# Mutating a nanobody against 4-oxalocrotonate tautomerase

The target was 4-oxalocrotonate tautomerase from Chelatococcus.

Target sequence: MPIIEVKYAAAQGRRVARSDIAKAASALAADVLGKSPAVTAVVVEEVAAQNWFCGGRALAESGLASFWLSIRITEGTNTRAEMGDFVAATFSAMGSLLGPVHEESYVHVMEARGFAYGYGGRTQDERETGRRAGATA

Starting nanobody, numbered sequentially along the chain: EVQLVESGGGVVQPGGSLRLSCAASGFISRIDFFYWYRQAAGIERELIATIFLKNFRYYVDSVKGRFTISRDNSENTMYLQMNSLRAEDTGLYYCARRIGGYGGKIYWGQGTLVTVSS

The predicted pose of the binder on its target:
Amino acid sequence: MPIIEVKYAAAQGRRVARSDIAKAASALAADVLGKSPAVTAVVVEEVAAQNWFCGGRALAESGLASFWLSIRITEGTNTRAEMGDFVAATFSAMGSLLGPVHEESYVHVMEARGFAYGYGGRTQDERETGRRAGATA
Amino acid sequence: EVQLVESGGGVVQPGGSLRLSCAASGFISRIDFFYWYRQAAGIERELIATIFLKNFRYYVDSVKGRFTISRDNSENTMYLQMNSLRAEDTGLYYCARRIGGYGGKIYWGQGTLVTVSS
Repeated sequence: MPIIEVKYAAAQGRRVARSDIAKAASALAADVLGKSPAVTAVVVEEVAAQNWFCGGRALAESGLASFWLSIRITEGTNTRAEMGDFVAATFSAMGSLLGPVHEESYVHVMEARGFAYGYGGRTQDERETGRRAGATA
Repeated sequence: EVQLVESGGGVVQPGGSLRLSCAASGFISRIDFFYWYRQAAGIERELIATIFLKNFRYYVDSVKGRFTISRDNSENTMYLQMNSLRAEDTGLYYCARRIGGYGGKIYWGQGTLVTVSS
């Protein structure tokens, strides 16, 4: 149910497969936020280090990695503690994958209203109503 | 209090195998990160493998396919299975643990020596 976007630049000399980043993102969502991997989407985009600026300096100059991970989840499905854990765990995981990470690397957990968010052509509110109707039939 | 104790180092021929153990004390959170580092003589410690969450594992290219990191949740013990060892794998191997997320304290073991020689 979540969609995850990852933009990144690896540290100088570090090679990382985009699939490893996608697997890590799915694992973080599953293990920290309790999301199902089967209905988790991940989009991964590598950005050239000369096009990524932290504190006014290009990553190509510092040799550091950076990333911007955004995740959309349905409002009310996770606690503040779980979201804080996700922010922390994601930062640490990216450091392991990308090499030394600039502190200006971001994790954004975005809560979406269930009537205005969905996949497969149905809102999350519609899916929740169907689950309850099927369970109590 | 957090303590890490490595064991299992030794002398082995090229192509051989060793299994390192790291016994961890104290509470282990689902967001704690475990690492193996190695240090050859005269060189800075280098990260070689990490394990976090239930079963996510990452390896640097020089050990990928040859080394396997794992852990036993019931014994708070982490392992590094090292196969197809090469002379360049000789060094002092440390386990490490980061508690919490970024900015969390990192704890080091004392190190266990691995020597790969004919």

All structures and outcomes described here were computed, and none was measured in an experiment.

Round 1. The mutation F52I, in CDR2, greatly improved predicted binding. The phenylalanine had rested against target L28 and A93, whereas the isoleucine lay against S92 and A93. Nearby, binder Y35 and T50 gained hydrogen bonds to target S92 and S96, respectively. Binder F33 exchanged target A93 for A88, and binder L53 let go of target A27 and L28. A smaller, branched side chain may have let the nanobody settle against the helix bearing the two serines, bringing their hydroxyls within reach. This variant became the current lead.

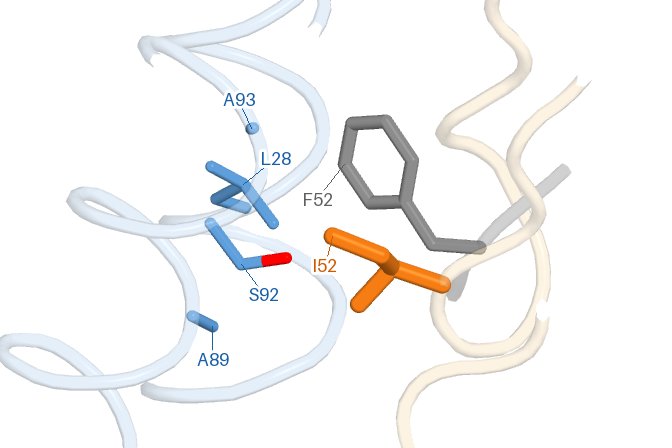
F52I beside target L28, A89, S92 and A93, with the old side chain in gray, the new one in orange and the target's residues in blue. Only one of the repeated predictions is pictured each time, with dashes for its possible hydrogen bonds; the text counts only contacts that most of the models share.

Round 2. With Y58K, also in CDR2, predicted binding was sharply reduced. In the current lead, the tyrosine made a hydrogen bond to target R14 and lay against target S96 and L97. The variant could not be placed reliably on the target, so its contacts are unknown. Lysine lacks the broad ring and would bring a positive charge near that arginine, and either feature could have been costly.

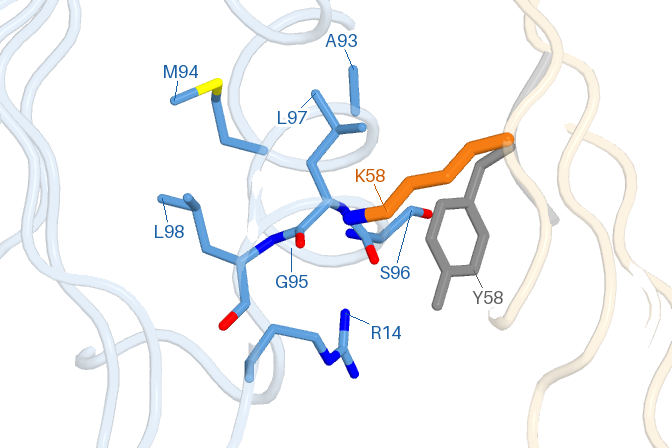
Y58K overlaid on the earlier design's pose, with target R14 and the stretch from A93 to L98.

Round 3. Two CDR1 mutations, I31V and Y35H, together reduced predicted binding by a wide margin. Valine kept the contact that isoleucine had made with target D85. Histidine, however, only grazed target S92, to which the tyrosine had been hydrogen bonded. The shorter reach of histidine was the more visible problem, although this pair alone could not separate the two effects.

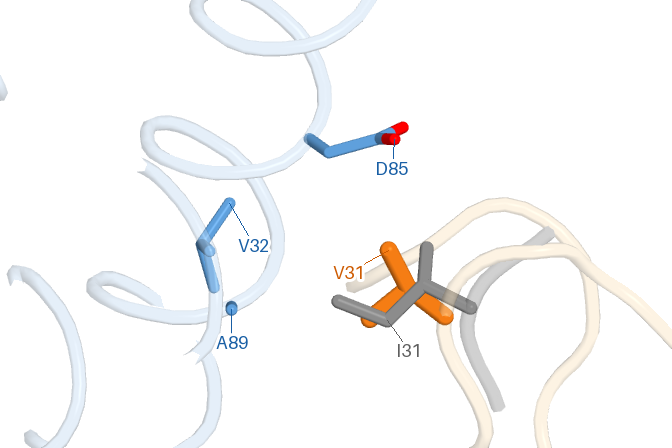
I31V with target V32, D85 and A89.

Round 4. Y35R in CDR1 was combined with L53M and Y58L in CDR2, and predicted binding was greatly reduced. Before the change, binder L53 touched target D31, while the two tyrosines made hydrogen bonds to target S92 and R14. No dependable binding arrangement emerged for the variant. Losing two aromatic side chains that each held a polar partner is a plausible cause, but no single mutation can be blamed.

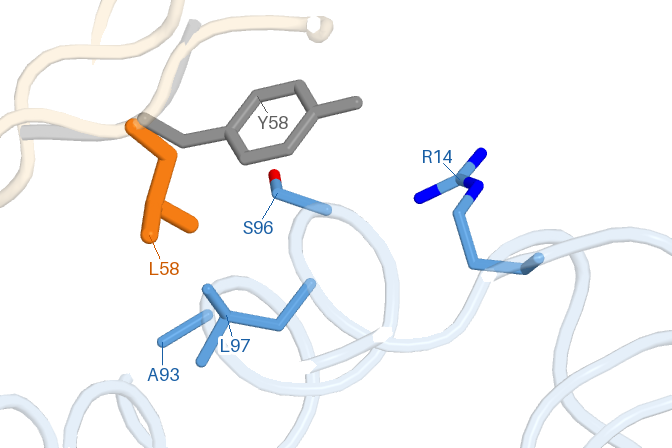
Y58L superimposed on the earlier design's pose, near target R14, A93, S96 and L97.

Round 5. Predicted binding was strongly reduced by F56W in CDR2. The phenylalanine had bridged two target helices, touching A24 on one and A93, S96 and L97 on the other. Tryptophan kept only the two alanines. Binder N55 also lost its backbone hydrogen bond to target D31, although binder Y58 gained a bond to the backbone of target S96. The larger ring system probably fitted poorly between the helices, showing how a bigger hydrophobic residue can end up with fewer partners.

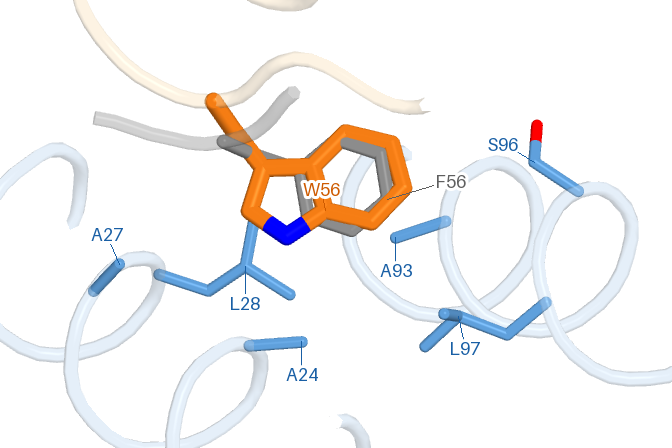
F56W among target A24, A27, L28, A93, S96 and L97.

Round 6. Three tyrosines were introduced, I31Y in CDR1 and K54Y and N55Y in CDR2, leaving predicted binding much reduced. In the current lead, binder I31 touched target D85, and binder K54 and N55 both used their backbones to hydrogen bond with target D31. The asparagine added a further bond to that aspartate and touched target A27. The variant's position was too uncertain to read contacts from, but bulky rings may have crowded the turn that held the aspartate.

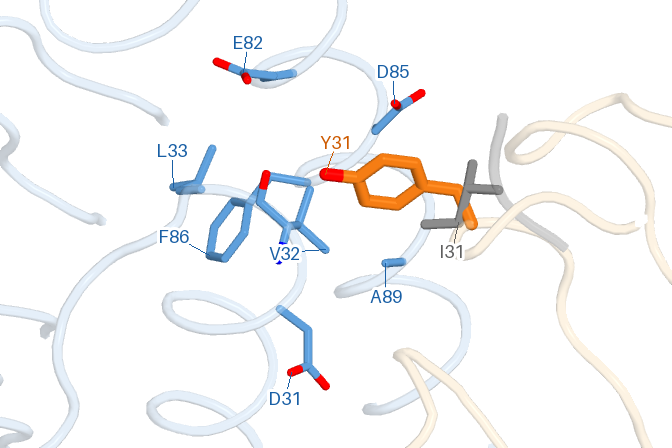
I31Y laid onto the earlier design's pose, with target D31, V32, L33, E82, D85, F86 and A89.

Round 7. Pairing N55R in CDR2 with R98E in CDR3 improved predicted binding. Arginine at position 55 preserved the contacts with target A27 and D31, including the backbone hydrogen bond. It also reached target A30 and formed a salt bridge with D31 in place of the asparagine's other hydrogen bond. Binder R98 had no stable partner, and E98 only brushed target S92. A long side chain that lies along alanines and ends in a complementary charge seems the likelier source of the gain, though the charge reversal in CDR3 may have helped. Both mutations entered the current lead.

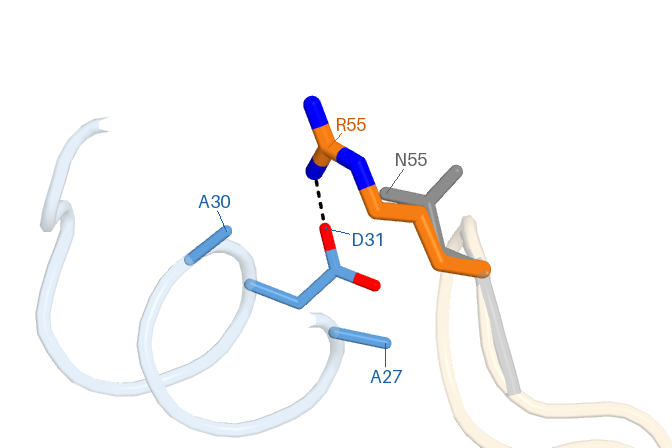
N55R next to target A27, A30 and D31.

Round 8. A large reduction in predicted binding followed R30K and F33W, both in CDR1. The arginine had formed a salt bridge with target D85, but lysine found no lasting contact despite carrying the same charge. At position 33, tryptophan retained target A89 and S92 and lost A88. The reach and forked tip of arginine may have mattered, as may the added bulk against the helix.

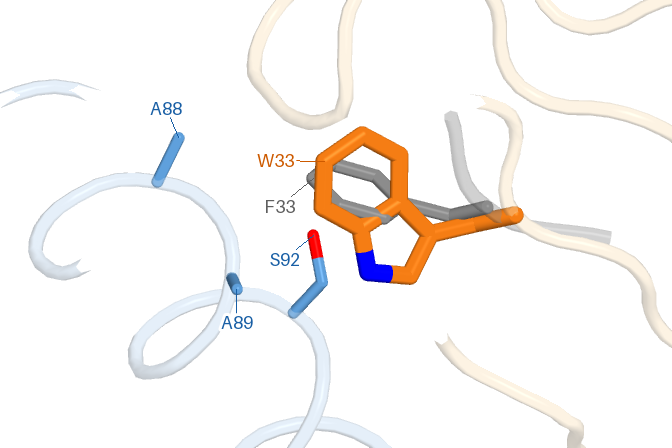
F33W facing target A88, A89 and S92.

Round 9. R30K and I31D in CDR1, together with T50I in CDR2, reduced predicted binding severely. Neither new CDR1 residue held on to target D85, and the introduced aspartate could have been repelled by it. Isoleucine at position 50 touched target S96 but had no hydroxyl to keep the threonine's hydrogen bond. The whole nanobody shifted: its Y35 now bonded to target S96 and its K54 leaned on target D31, while its F33, L47 and I52 lost contacts along the helix from target A88 to S96. The loss cannot be assigned to one mutation.

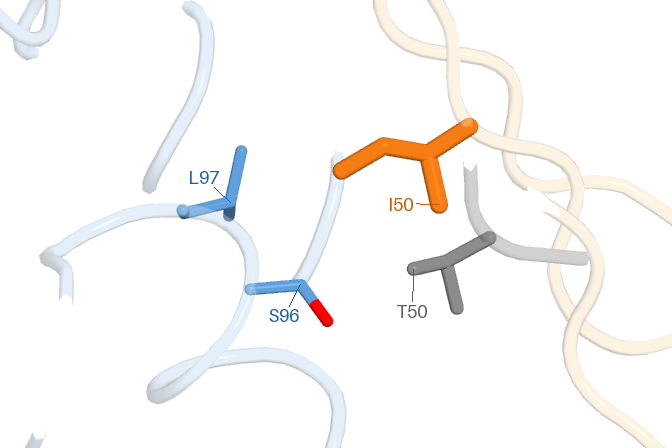
T50I beside target S96 and L97.

Round 10. Predicted binding was essentially unchanged by S29F in CDR1. Neither serine nor phenylalanine made a persistent contact with the target, so the extra hydrophobic surface apparently had nothing to cover. The current lead kept its serine.

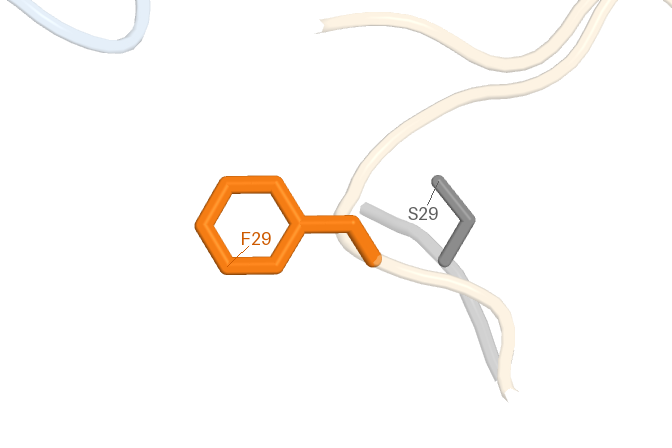
S29F, with no target residue close enough to be drawn.

Round 11. When I31H in CDR1 was joined by R55Y and F56R in CDR2, predicted binding was heavily reduced. The variant had no trustworthy placement, so any explanation rests on what was removed. Binder I31 had touched target D85, binder R55 had formed the salt bridge with target D31, and binder F56 had covered the largely nonpolar patch around target A24, A93 and L97. Moving the positive charge away from an acidic partner and onto that patch probably mismatched both sites.

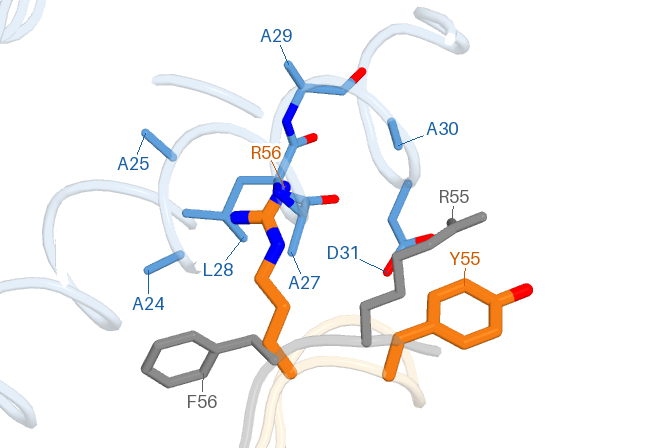
F56R and R55Y overlaid on the earlier design's pose, with target A24, A25 and A27 through D31.

Round 12. On its own, Y35H greatly reduced predicted binding. The tyrosine's hydrogen bond to target S92 gave way to glancing contacts with S92 and S96. Histidine can form hydrogen bonds, but it was probably too short to make this one from CDR1. The result suggests that Y35H could also have accounted for the loss in round 3, without showing that I31V was harmless.

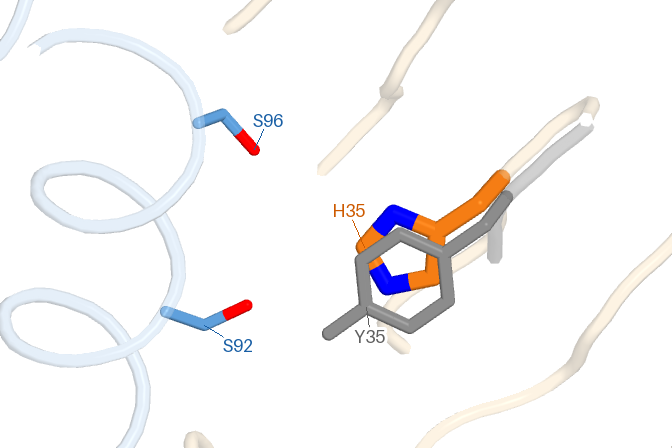
Y35H with target S92 and S96.

Round 13. The CDR2 mutations I52V and Y58F reduced predicted binding steeply. Valine, one carbon smaller than isoleucine, lost target S92 and A93 and only skimmed target D31. Phenylalanine still lay against target S96 and L97 but lacked the hydroxyl for the hydrogen bond to R14. Binder F33 also lost target A88. Both mutations were chemically conservative, yet each removed a specific interaction, and either could have driven the result.

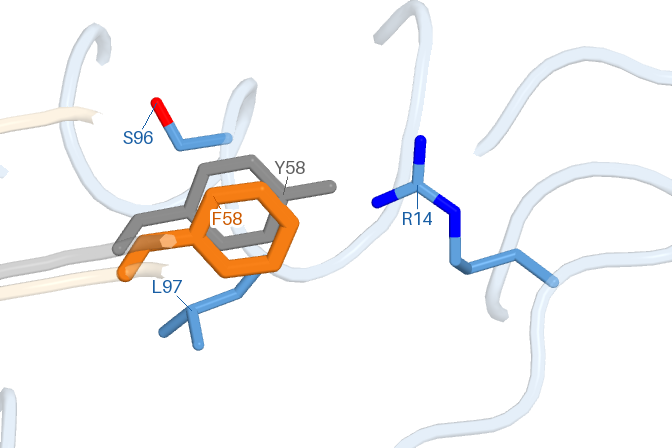
Y58F near target R14, S96 and L97.

Round 14. Predicted binding was far reduced with R55L and Y58Q, both in CDR2. The variant could not be positioned with confidence. Leucine cannot reproduce the arginine's salt bridge with target D31, and glutamine offers no ring to lay over target S96 and L97. Weakening two separate attachment points of CDR2 is a reasonable, if unconfirmed, explanation.

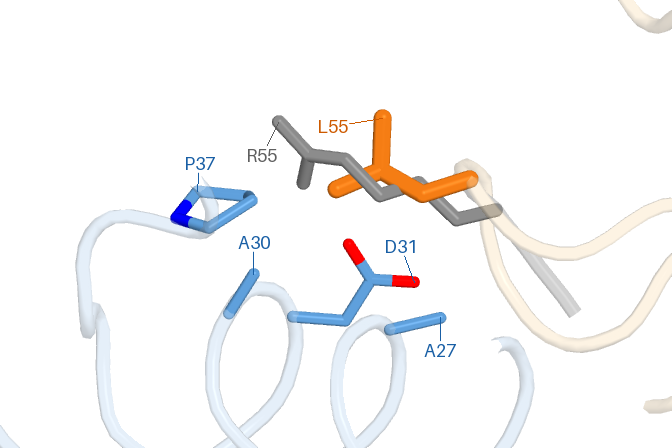
R55L with target A27, A30, D31 and P37.

Round 15. F33V in CDR1 was combined with G100P and G101R in CDR3, and predicted binding was improved. Neither glycine had engaged the target consistently. Proline now rested on target A88, while arginine lay across target G84 and A88 and formed a salt bridge with D85. Valine gave up the phenylalanine's contacts with target A88 and A89 and scarcely reached S92. Elsewhere, binder R30 gained a hydrogen bond to the backbone of target D31, and binder I52 lost target S92. CDR3 appeared to take over part of the helix from CDR1, perhaps aided by a stiffer loop, but the individual contributions were not isolated. All three mutations were carried into the current lead.

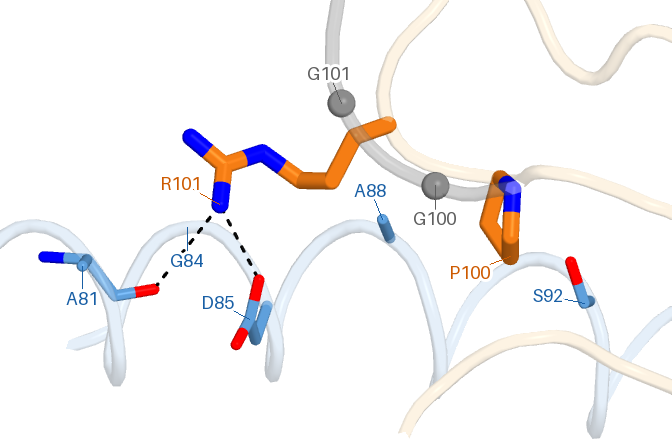
G101R and G100P alongside target A81, G84, D85, A88 and S92.

Round 16. R30L and Y35T in CDR1, with R101K in CDR3, brought a large reduction in predicted binding. Leucine touched target D31 but lost the arginine's hydrogen bond to that backbone and its salt bridge with target D85. Lysine kept its own salt bridge with D85, yet no longer lay over target G84 and A88. Position 35 made only faint contact before and after. Binder I31, V33 and L53 gained some packing, while binder L47 lost target S96, binder T50 lost its hydrogen bond to that serine, and binder F56 lost target A93. The new packing seemingly could not offset these scattered losses.

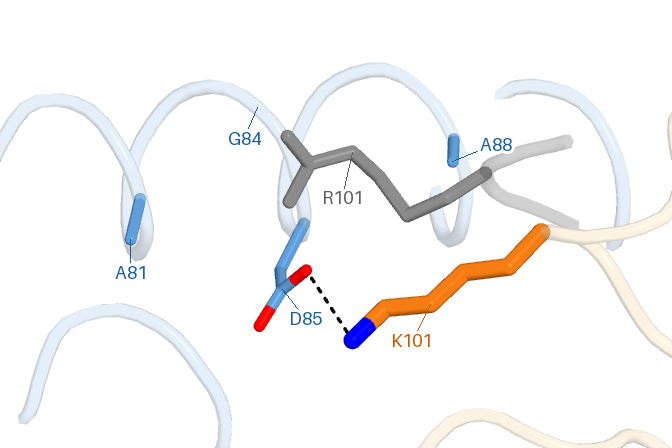
R101K beside target A81, G84, D85 and A88.

Round 17. With Y35H in CDR1 and R55L and Y58L in CDR2, predicted binding was greatly reduced. Leucine at position 55 kept none of the arginine's hold on target A27, A30 and D31. At position 58, leucine still touched target S96 and L97 but could not hydrogen bond to R14, and the histidine at 35 only grazed S96. Binder L47 and T50 both came away from that serine, although binder I31 and P100 reached target A89 and binder L53 reached target L28. As in round 16, added nonpolar contacts appeared a poor exchange for well-placed polar ones.

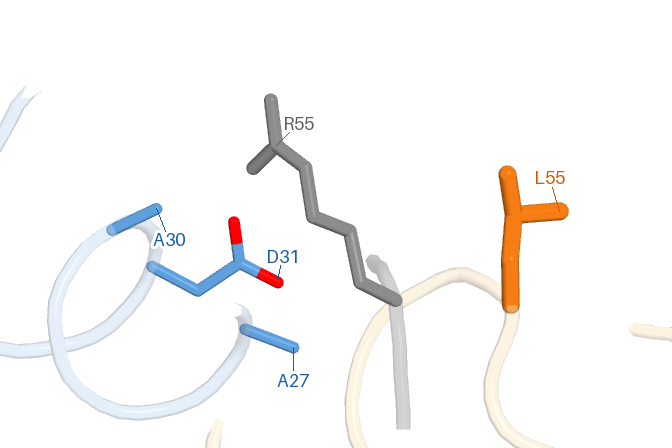
R55L next to target A27, A30 and D31.

The best design overall was the variant from round 15, carrying F33V, F52I, N55R, R98E, G100P and G101R. Its predicted binding was greatly improved over the start, and its interface was modelled with confidence.

Final sequence: EVQLVESGGGVVQPGGSLRLSCAASGFISRIDVFYWYRQAAGIERELIATIILKRFRYYVDSVKGRFTISRDNSENTMYLQMNSLRAEDTGLYYCAREIPRYGGKIYWGQGTLVTVSS

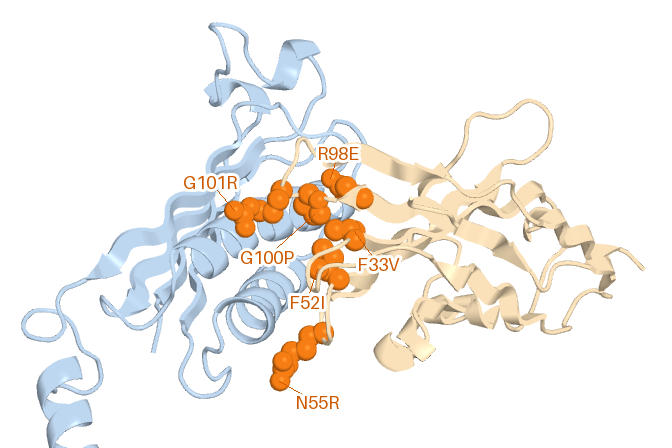
The whole final complex, with the target in pale blue, the binder in pale orange and the side chains that differ from the start as orange spheres.

The predictions favor a binder that covers the target's alanine-rich helices with closely fitted hydrophobic side chains and meets its two aspartates with arginines. Binder R55 paired with target D31, supported by backbone hydrogen bonds from positions 54 and 55, while binder R30 and R101 paired with target D85. The favored nonpolar residues were isoleucine at 52 against target A93, phenylalanine at 56 between the helices, and proline at 100 on target A88. Polar groups completed the interface, with binder Y58 bonding to target R14, binder T50 to target S96 and, in the final model, binder E98 to target S92. Single mutations support I52, F56, Y58 and Y35 most directly, although Y35 touched the target only lightly by the end. The other preferences rest on combined mutations and modelled contacts.

The predictions disfavor extra bulk at binder positions 52 and 56, histidine at 35 and lysine at 58. Combinations that replaced an interface arginine, even with lysine, or removed the hydroxyl at 50 or 58 also fared poorly, and a ring at position 29, out of the target's reach, brought no predicted benefit.